Nanobody edits against a bacterial SH3 domain-containing protein

Target sequence: MSRYALLGLGVAASVLVAQAMPATAQRTGRCIVSDPTGTRLNVRNAPQGDVIGRLRNGTEVRIIDTARDHKGQPWAYVGYWRGGRIGWVFREFISCY

Starting nanobody, numbered sequentially along the chain: QVQLVESGGGLVQAGGSLRLSCAASESIESMYLFGWFRQAPGPEREFVATIFWETGRTYYRNSVKGRFTISRDNAKNTVYLQMNNMKPEDTAVYYCAARRRYGKPSTKVYNYWGQGTQVTVSS

In silico complex, binder last:
Amino acid sequence: MSRYALLGLGVAASVLVAQAMPATAQRTGRCIVSDPTGTRLNVRNAPQGDVIGRLRNGTEVRIIDTARDHKGQPWAYVGYWRGGRIGWVFREFISCY
Amino acid sequence: QVQLVESGGGLVQAGGSLRLSCAASESIESMYLFGWFRQAPGPEREFVATIFWETGRTYYRNSVKGRFTISRDNAKNTVYLQMNNMKPEDTAVYYCAARRRYGKPSTKVYNYWGQGTQVTVSS
């Protein structure tokens, strides 16, 4: 009945009740490649660095780190959504949930 | 529902210039991204230029860099493609496309497309 009747055990119950806050964390960290040129998105070893690979539009990724290059353009270091690291891409060419 | 209407196409001699316009039916404040694409007689529509609305950052197909300029006029809800030093290989139907700023991510980068306008470059 009362969540406070369990000072020794009620701590666990109140934690469960108080943690109905999944609504505040609706973002899953999942993003997709959305290159506006319609071509594969270049992956680089650093912001403005050498191309080391390419990603198709629709590829699911996660953002691991961010940076800006000397022109102020935003970059993201990404990995596969449920997988390994990939590299640096234009932040504007990925869309996150 | 956004509607996009292209205008300004026509016939031009090689070396000449044309300016395409793309008028949007809604306020540009709701847009994230505009692009120009073209389709020549043959199989594929190809990217020409894009502009991110908020930042004004632009990207171009390599073959048009230095010749074509994408721009915007917020007061007129219009995006332009200025095409200079035109070549016969620029002959195509040109399409304006847009992506709305709000909504869930989509595998389709552009949500709205215009009807197209013919550009013909004579040699």

All structures and outcomes here are computed predictions, not measurements.

1. Binder threonine 50 goes to leucine and tyrosine 59 to leucine, both in CDR2. Thr50 rests on target Pro36, while Tyr59 hydrogen-bonds to target Gln73 and lies against Phe90 and Phe93. The variant is predicted to be a weaker binder than the start. Leu50 still meets Pro36, but Leu59 keeps only Phe93, and binder Phe52 and Arg57 each lose a contact. Losing the tyrosine's ring and hydroxyl may outweigh a new contact between binder Lys104 and target Tyr97.

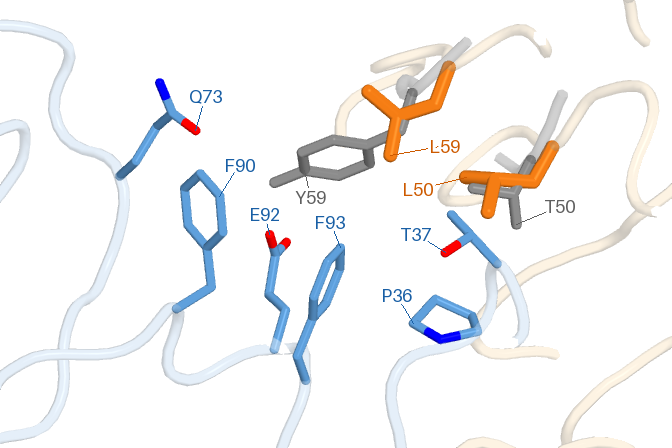
Tyrosine 59 and threonine 50 to leucine near target Pro36, Gln73, Phe90 and Phe93, with old side chains gray, new ones orange and target residues blue. Dashes in these pictures mark polar contacts in a single prediction; only those that persist from model to model count as bonds in the text.

2. Threonine 55 goes to serine and threonine 58 to alanine in CDR2, and lysine 104 to arginine in CDR3. Only Thr55 touches the target, grazing Glu92. Predicted affinity improves, and this becomes the running best. Ser55 hydrogen-bonds to Glu92, Ala58 makes no contact, and Arg104 lies against target Tyr97, despite the like charge of target Arg30 nearby. Either new contact could explain the gain.

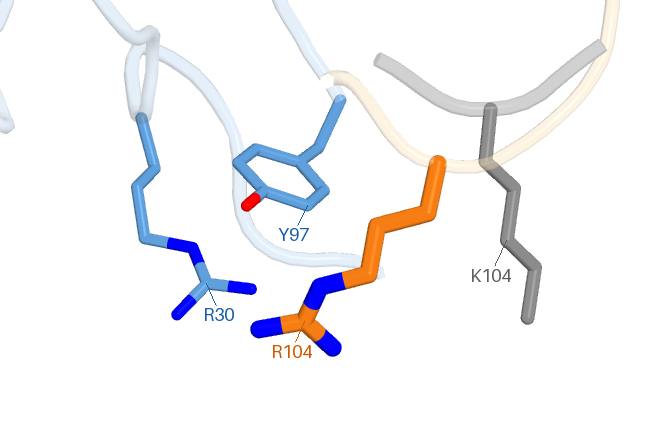
Lysine 104 to arginine, with target Arg30 and Tyr97.

3. Serine 55, hydrogen-bonded to target Glu92, goes to histidine. For this binder, the edit is predicted to hinder binding. His55 makes a hydrogen bond to the same glutamate, so the contacts do not explain the loss, though the position may prefer a small side chain.

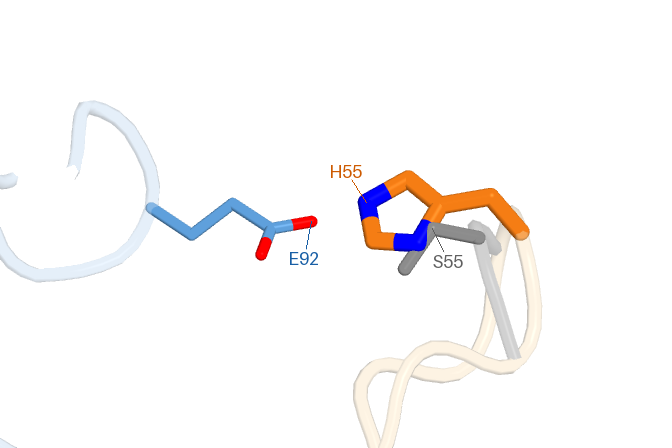
Serine 55 to histidine, with target Glu92.

4. Threonine 107 in CDR3, which brushes target Ile32, Asn57 and Gly58, goes to proline. The variant is modelled as an improved binder and becomes the running best. Pro107 settles against Asn57 and Gly58, and its backbone hydrogen-bonds to Asn57. Proline restricts backbone rotation, which may hold the loop in a shape that suits this surface.

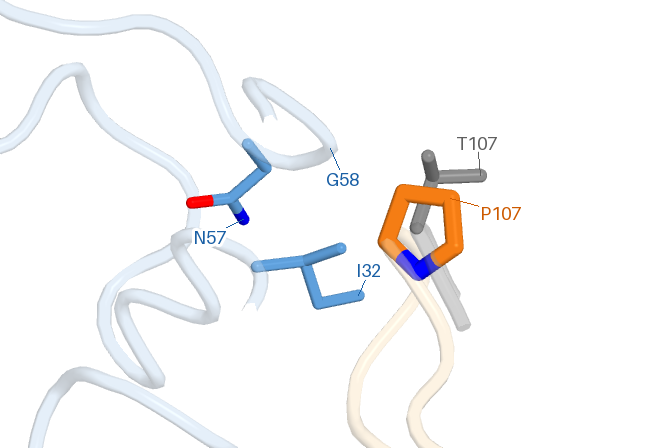
Threonine 107 to proline, with target Ile32, Asn57 and Gly58.

5. Lysine 108 in CDR3, which has no lasting target contact, goes to aspartate. Predicted affinity is maintained, and the edit is not kept. Asp108 also stays clear of the target, which probably explains why reversing the charge matters so little.

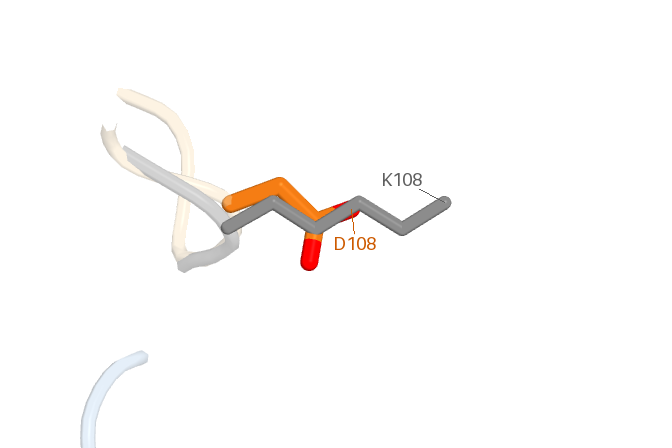
Lysine 108 to aspartate, with no target residue close enough to draw.

6. Glutamate 29 in CDR1 goes to serine, with serine 106 to threonine and lysine 108 to aspartate in CDR3. Only Ser106 reaches the target, lightly touching Ile32 and Ser34. The edits are predicted to be about binding-neutral and are not kept. Thr106 just grazes Ile32 and the other two make no contact, so the interface changes little.

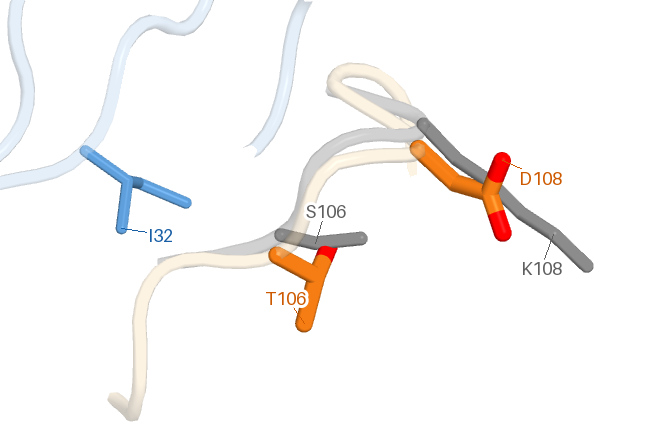
Serine 106 to threonine and lysine 108 to aspartate, with target Ile32.

7. Tyrosine 32 goes to leucine and phenylalanine 34 to methionine, both in CDR1. Tyr32 skims target Glu92, Ile94 and Ser95, and Phe34 has no steady contact. The variant is computed to be an improved binder and becomes the running best. Neither new residue holds the target, but binder Phe47, in the framework, gains a contact with target Pro36. The benefit may come indirectly, from a shift in how the nanobody sits.

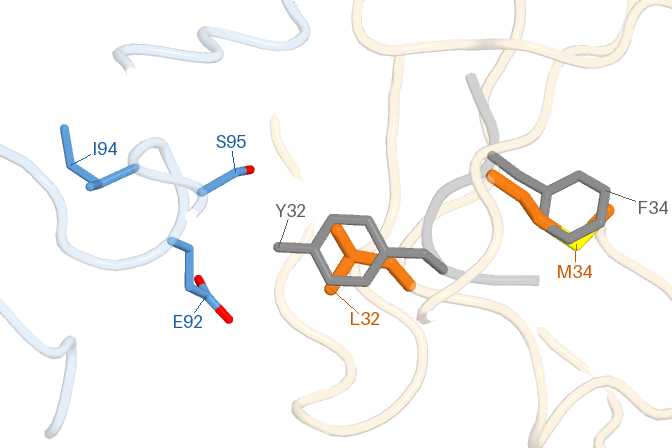
Tyrosine 32 to leucine and phenylalanine 34 to methionine, with target Glu92, Ile94 and Ser95.

8. In CDR3, proline 105 goes to isoleucine, serine 106 to threonine and valine 109 to isoleucine. Pro105 sits against target Ile32, Ser95, Cys96 and Tyr97, Ser106 brushes Ile32 and Ser34, and Val109 meets Ser34 and Pro36. Predicted affinity worsens. Both isoleucines keep the old partners and Thr106 grazes Ile32, but binder Arg104 loses target Tyr97 and Pro107 loses Asn57, hydrogen bond included. Added bulk or the missing proline probably disturbs the loop.

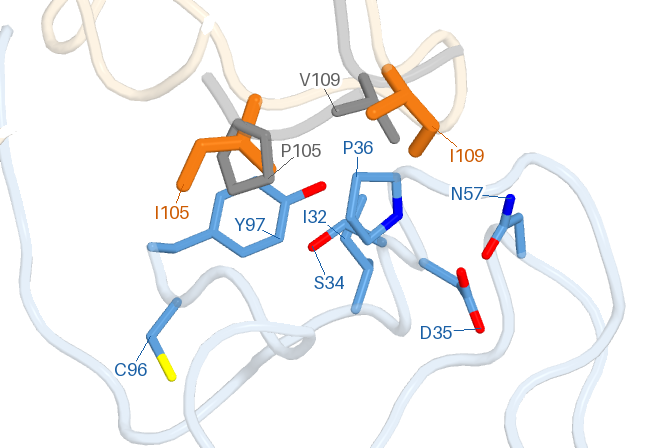
Proline 105 and valine 109 to isoleucine, with target Ile32, Ser34, Pro36, Asn57, Cys96 and Tyr97.

9. Arginine 57 goes to lysine, tyrosine 59 to phenylalanine and arginine 104 to phenylalanine. Binder Arg57 forms a salt bridge with target Glu92 and touches Gln73 and Pro74, close to the like-charged Arg68. Tyr59 by now hydrogen-bonds to both Gln73 and Glu92 while resting on Phe90 and Phe93, and Arg104 lies on Tyr97. Together the edits are predicted to hinder binding. Both phenylalanines keep their aromatic partners, but Phe59 has no hydroxyl, and Lys57 trades the salt bridge for a hydrogen bond to Gln73. Binder Phe47 also leaves Pro36. Lost polar contacts with Glu92 are a likely cause.

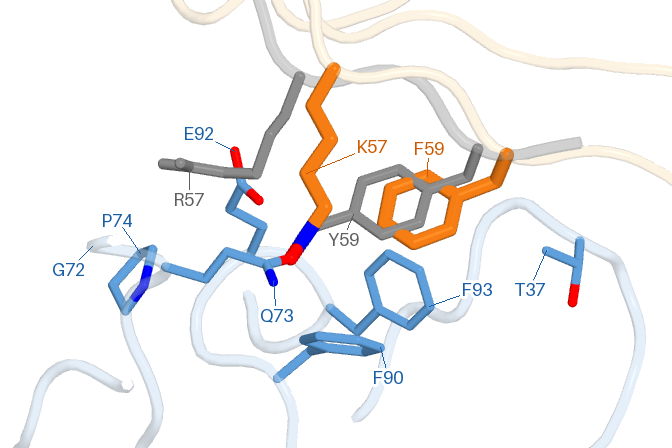
Arginine 57 to lysine and tyrosine 59 to phenylalanine, with target Gln73, Phe90, Glu92 and Phe93.

10. Glutamate 54 in CDR2 goes to proline and tyrosine 102 in CDR3 to glycine. Neither has a steady target contact. The variant is modelled as roughly equivalent to the running best and is not kept. The new residues also stay off the target, and although binder Pro107 loses target Gly58, that contact seems dispensable.

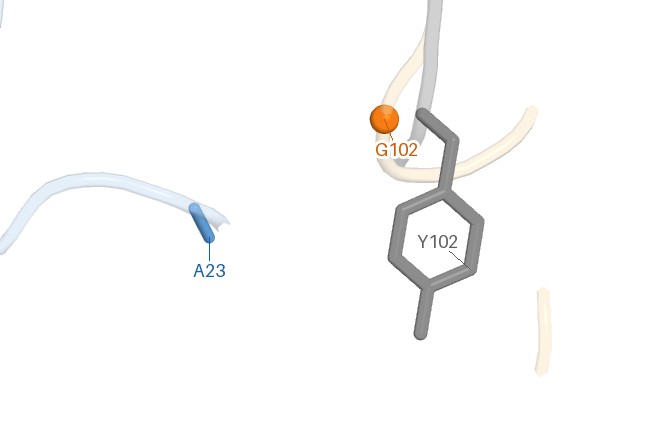
Tyrosine 102 to glycine, with target Ala23.

11. Tyrosine 59 goes to histidine, with valine 109 to aspartate and tyrosine 110 to glutamate in CDR3. Tyr59 engages target Gln73, Phe90, Glu92 and Phe93. Val109 meets Ser34 and Pro36, and Tyr110 rests on Pro36 and hydrogen-bonds to its backbone. Predicted affinity worsens sharply. The nanobody docks differently, with His59 on target Thr37, Asp109 out of contact and Glu110 hydrogen-bonded to Ser34. Carboxylates are probably poor partners for the nonpolar Pro36 ring, though the loss of Tyr59 may count as much.

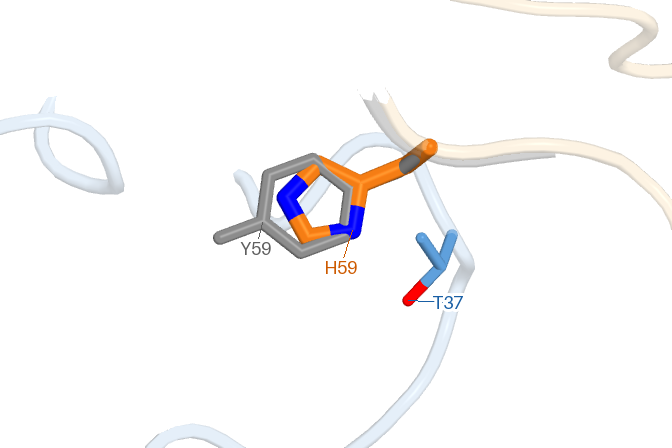
Tyrosine 59 to histidine near target Thr37, with the old binder laid onto the new pose.

12. Arginine 57, tyrosine 59 and proline 107 all go to leucine. The first two supply a salt bridge and hydrogen bonds around target Glu92 and Gln73, and Pro107 holds target Asn57 and Gly58. For this binder, the edits are predicted to hinder binding severely. The leucines touch only Phe90, Phe93 and Gly58, respectively, and binder Arg104 loses Tyr97. A new hydrogen bond from binder Arg99 to target Ser95 apparently cannot replace the polar contacts lost at all three positions.

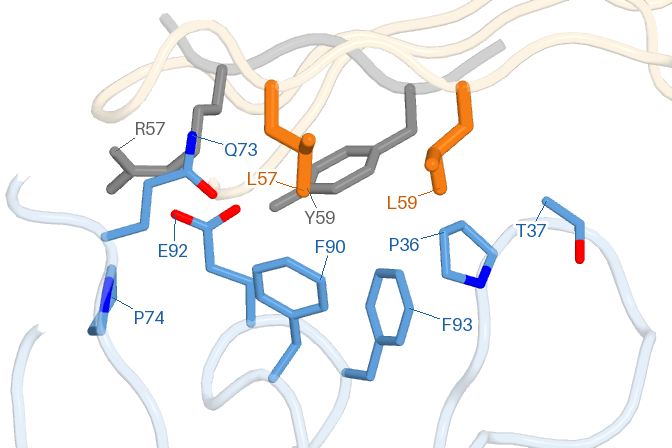
Arginine 57 and tyrosine 59 to leucine, with target Gln73, Phe90, Glu92 and Phe93.

13. Methionine 31 in CDR1 goes to isoleucine, with glycine 103 to glutamate and asparagine 111 to serine in CDR3. None is in steady contact with the target. The variant is predicted to be an improved binder and becomes the running best. The replacements make no steady contact either, so the contacts leave this gain unexplained.

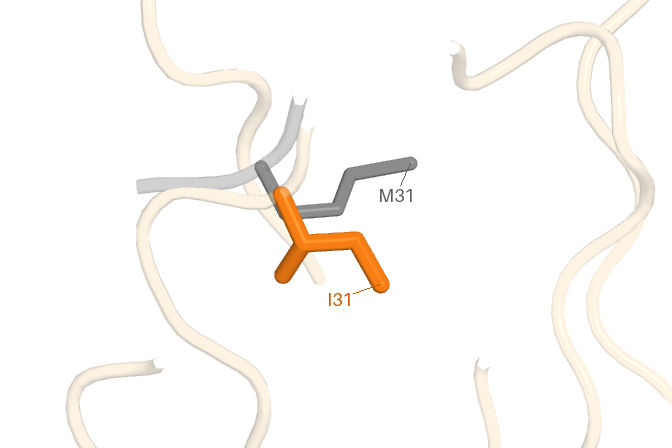
Methionine 31 to isoleucine, with no target residue close enough to draw.

14. Proline 107, which lies against target Asn57 and hydrogen-bonds to it through the backbone, goes back to threonine. Predicted affinity worsens. Thr107 only brushes Ile32, Asn57 and Gly58, and the hydrogen bond disappears. This mirrors variant 4 and supports the idea that proline positions the backbone.

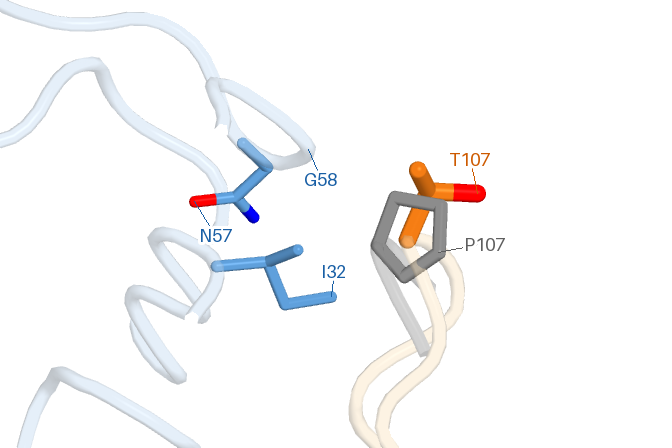
Proline 107 to threonine, with target Ile32, Asn57 and Gly58.

15. Threonine 50, on target Pro36, goes to valine, and tyrosine 59, engaged with Gln73, Phe90, Glu92 and Phe93, goes to proline. The pair is predicted to hinder binding severely. Val50 keeps Pro36, but binder Phe47 loses it, and Pro59 only skims Thr37 and Phe93. Position 59 is the likelier cause, since proline lacks tyrosine's reach and hydroxyl and may distort the local backbone.

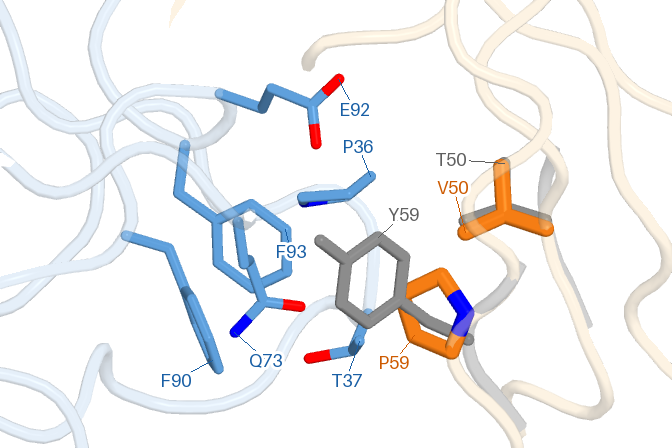
Tyrosine 59 to proline and threonine 50 to valine, with target Pro36, Gln73, Phe90, Glu92 and Phe93.

16. Arginine 57, salt-bridged to target Glu92 and touching Gln73, goes to glutamine. Proline 105, against target Ile32 and Ser95 through Tyr97, goes to tryptophan. The variant is modelled as a badly compromised binder. Gln57 touches Glu92 but has no charge to pair with it, and Trp105 exchanges Ser95 and Cys96 for Glu60. Binder Arg99 gains a hydrogen bond to Tyr97, while Arg104 loses Tyr97 and Pro107 loses target Asn57. Those last losses also occur in variant 8, suggesting that replacing Pro105 unsettles its neighbours.

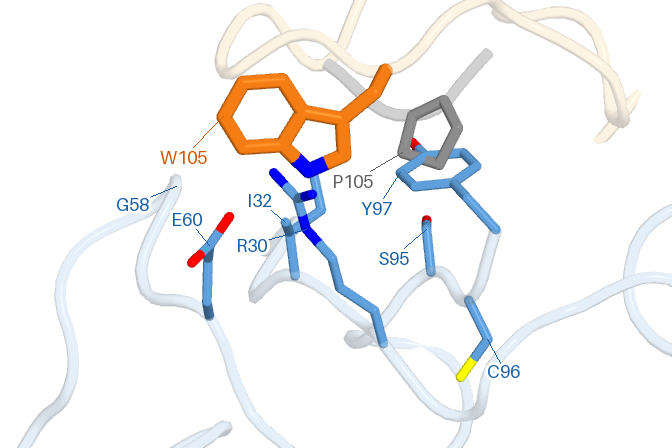
Proline 105 to tryptophan, with target Ile32, Glu60, Ser95, Cys96 and Tyr97.

The best design overall is variant 13, which also carries the edits of variants 2, 4 and 7. It is predicted to bind far better than the start, with a confidently modelled interface.

Final sequence: QVQLVESGGGLVQAGGSLRLSCAASESIESILLMGWFRQAPGPEREFVATIFWESGRAYYRNSVKGRFTISRDNAKNTVYLQMNNMKPEDTAVYYCAARRRYERPSPKVYSYWGQGTQVTVSS

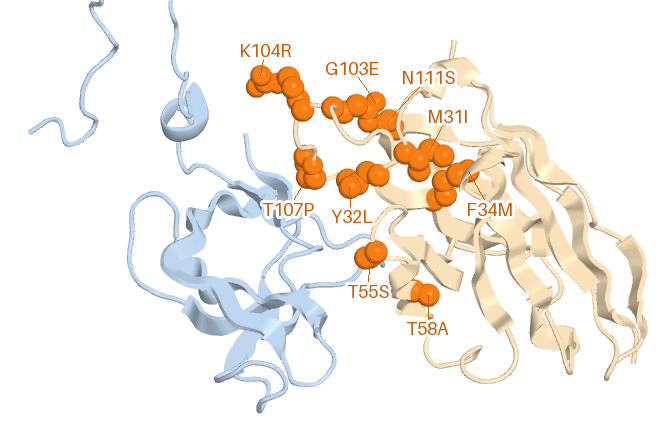
The final complex, with the target pale blue, the binder pale orange and side chains that differ from the start as orange spheres.

Against this target, the predictions favor three groups of contacts. Target Pro36 suits a cover of uncharged, mostly nonpolar side chains, here binder Phe47, Thr50, Phe52, Val109 and Tyr110, the last also hydrogen-bonding to its backbone. Target Glu92 and Gln73 call for polar partners: a small hydroxyl at binder position 55, arginine at 57, and tyrosine at 59, whose ring also covers target Phe90 and Phe93. The surface formed by target Ile32, Asn57 and Ser95 through Tyr97 suits compact, rigid prolines at binder positions 105 and 107, with Arg104 alongside Tyr97.

The predictions argue against histidine at 55, threonine at 107, bulkier residues at 105, acids facing Pro36, and any replacement tried for Arg57 or Tyr59. Only the first two are tested alone, so the rest are inferences from combined edits. Binder positions 29, 54, 102, 106 and 108 appear tolerant of the edits tried.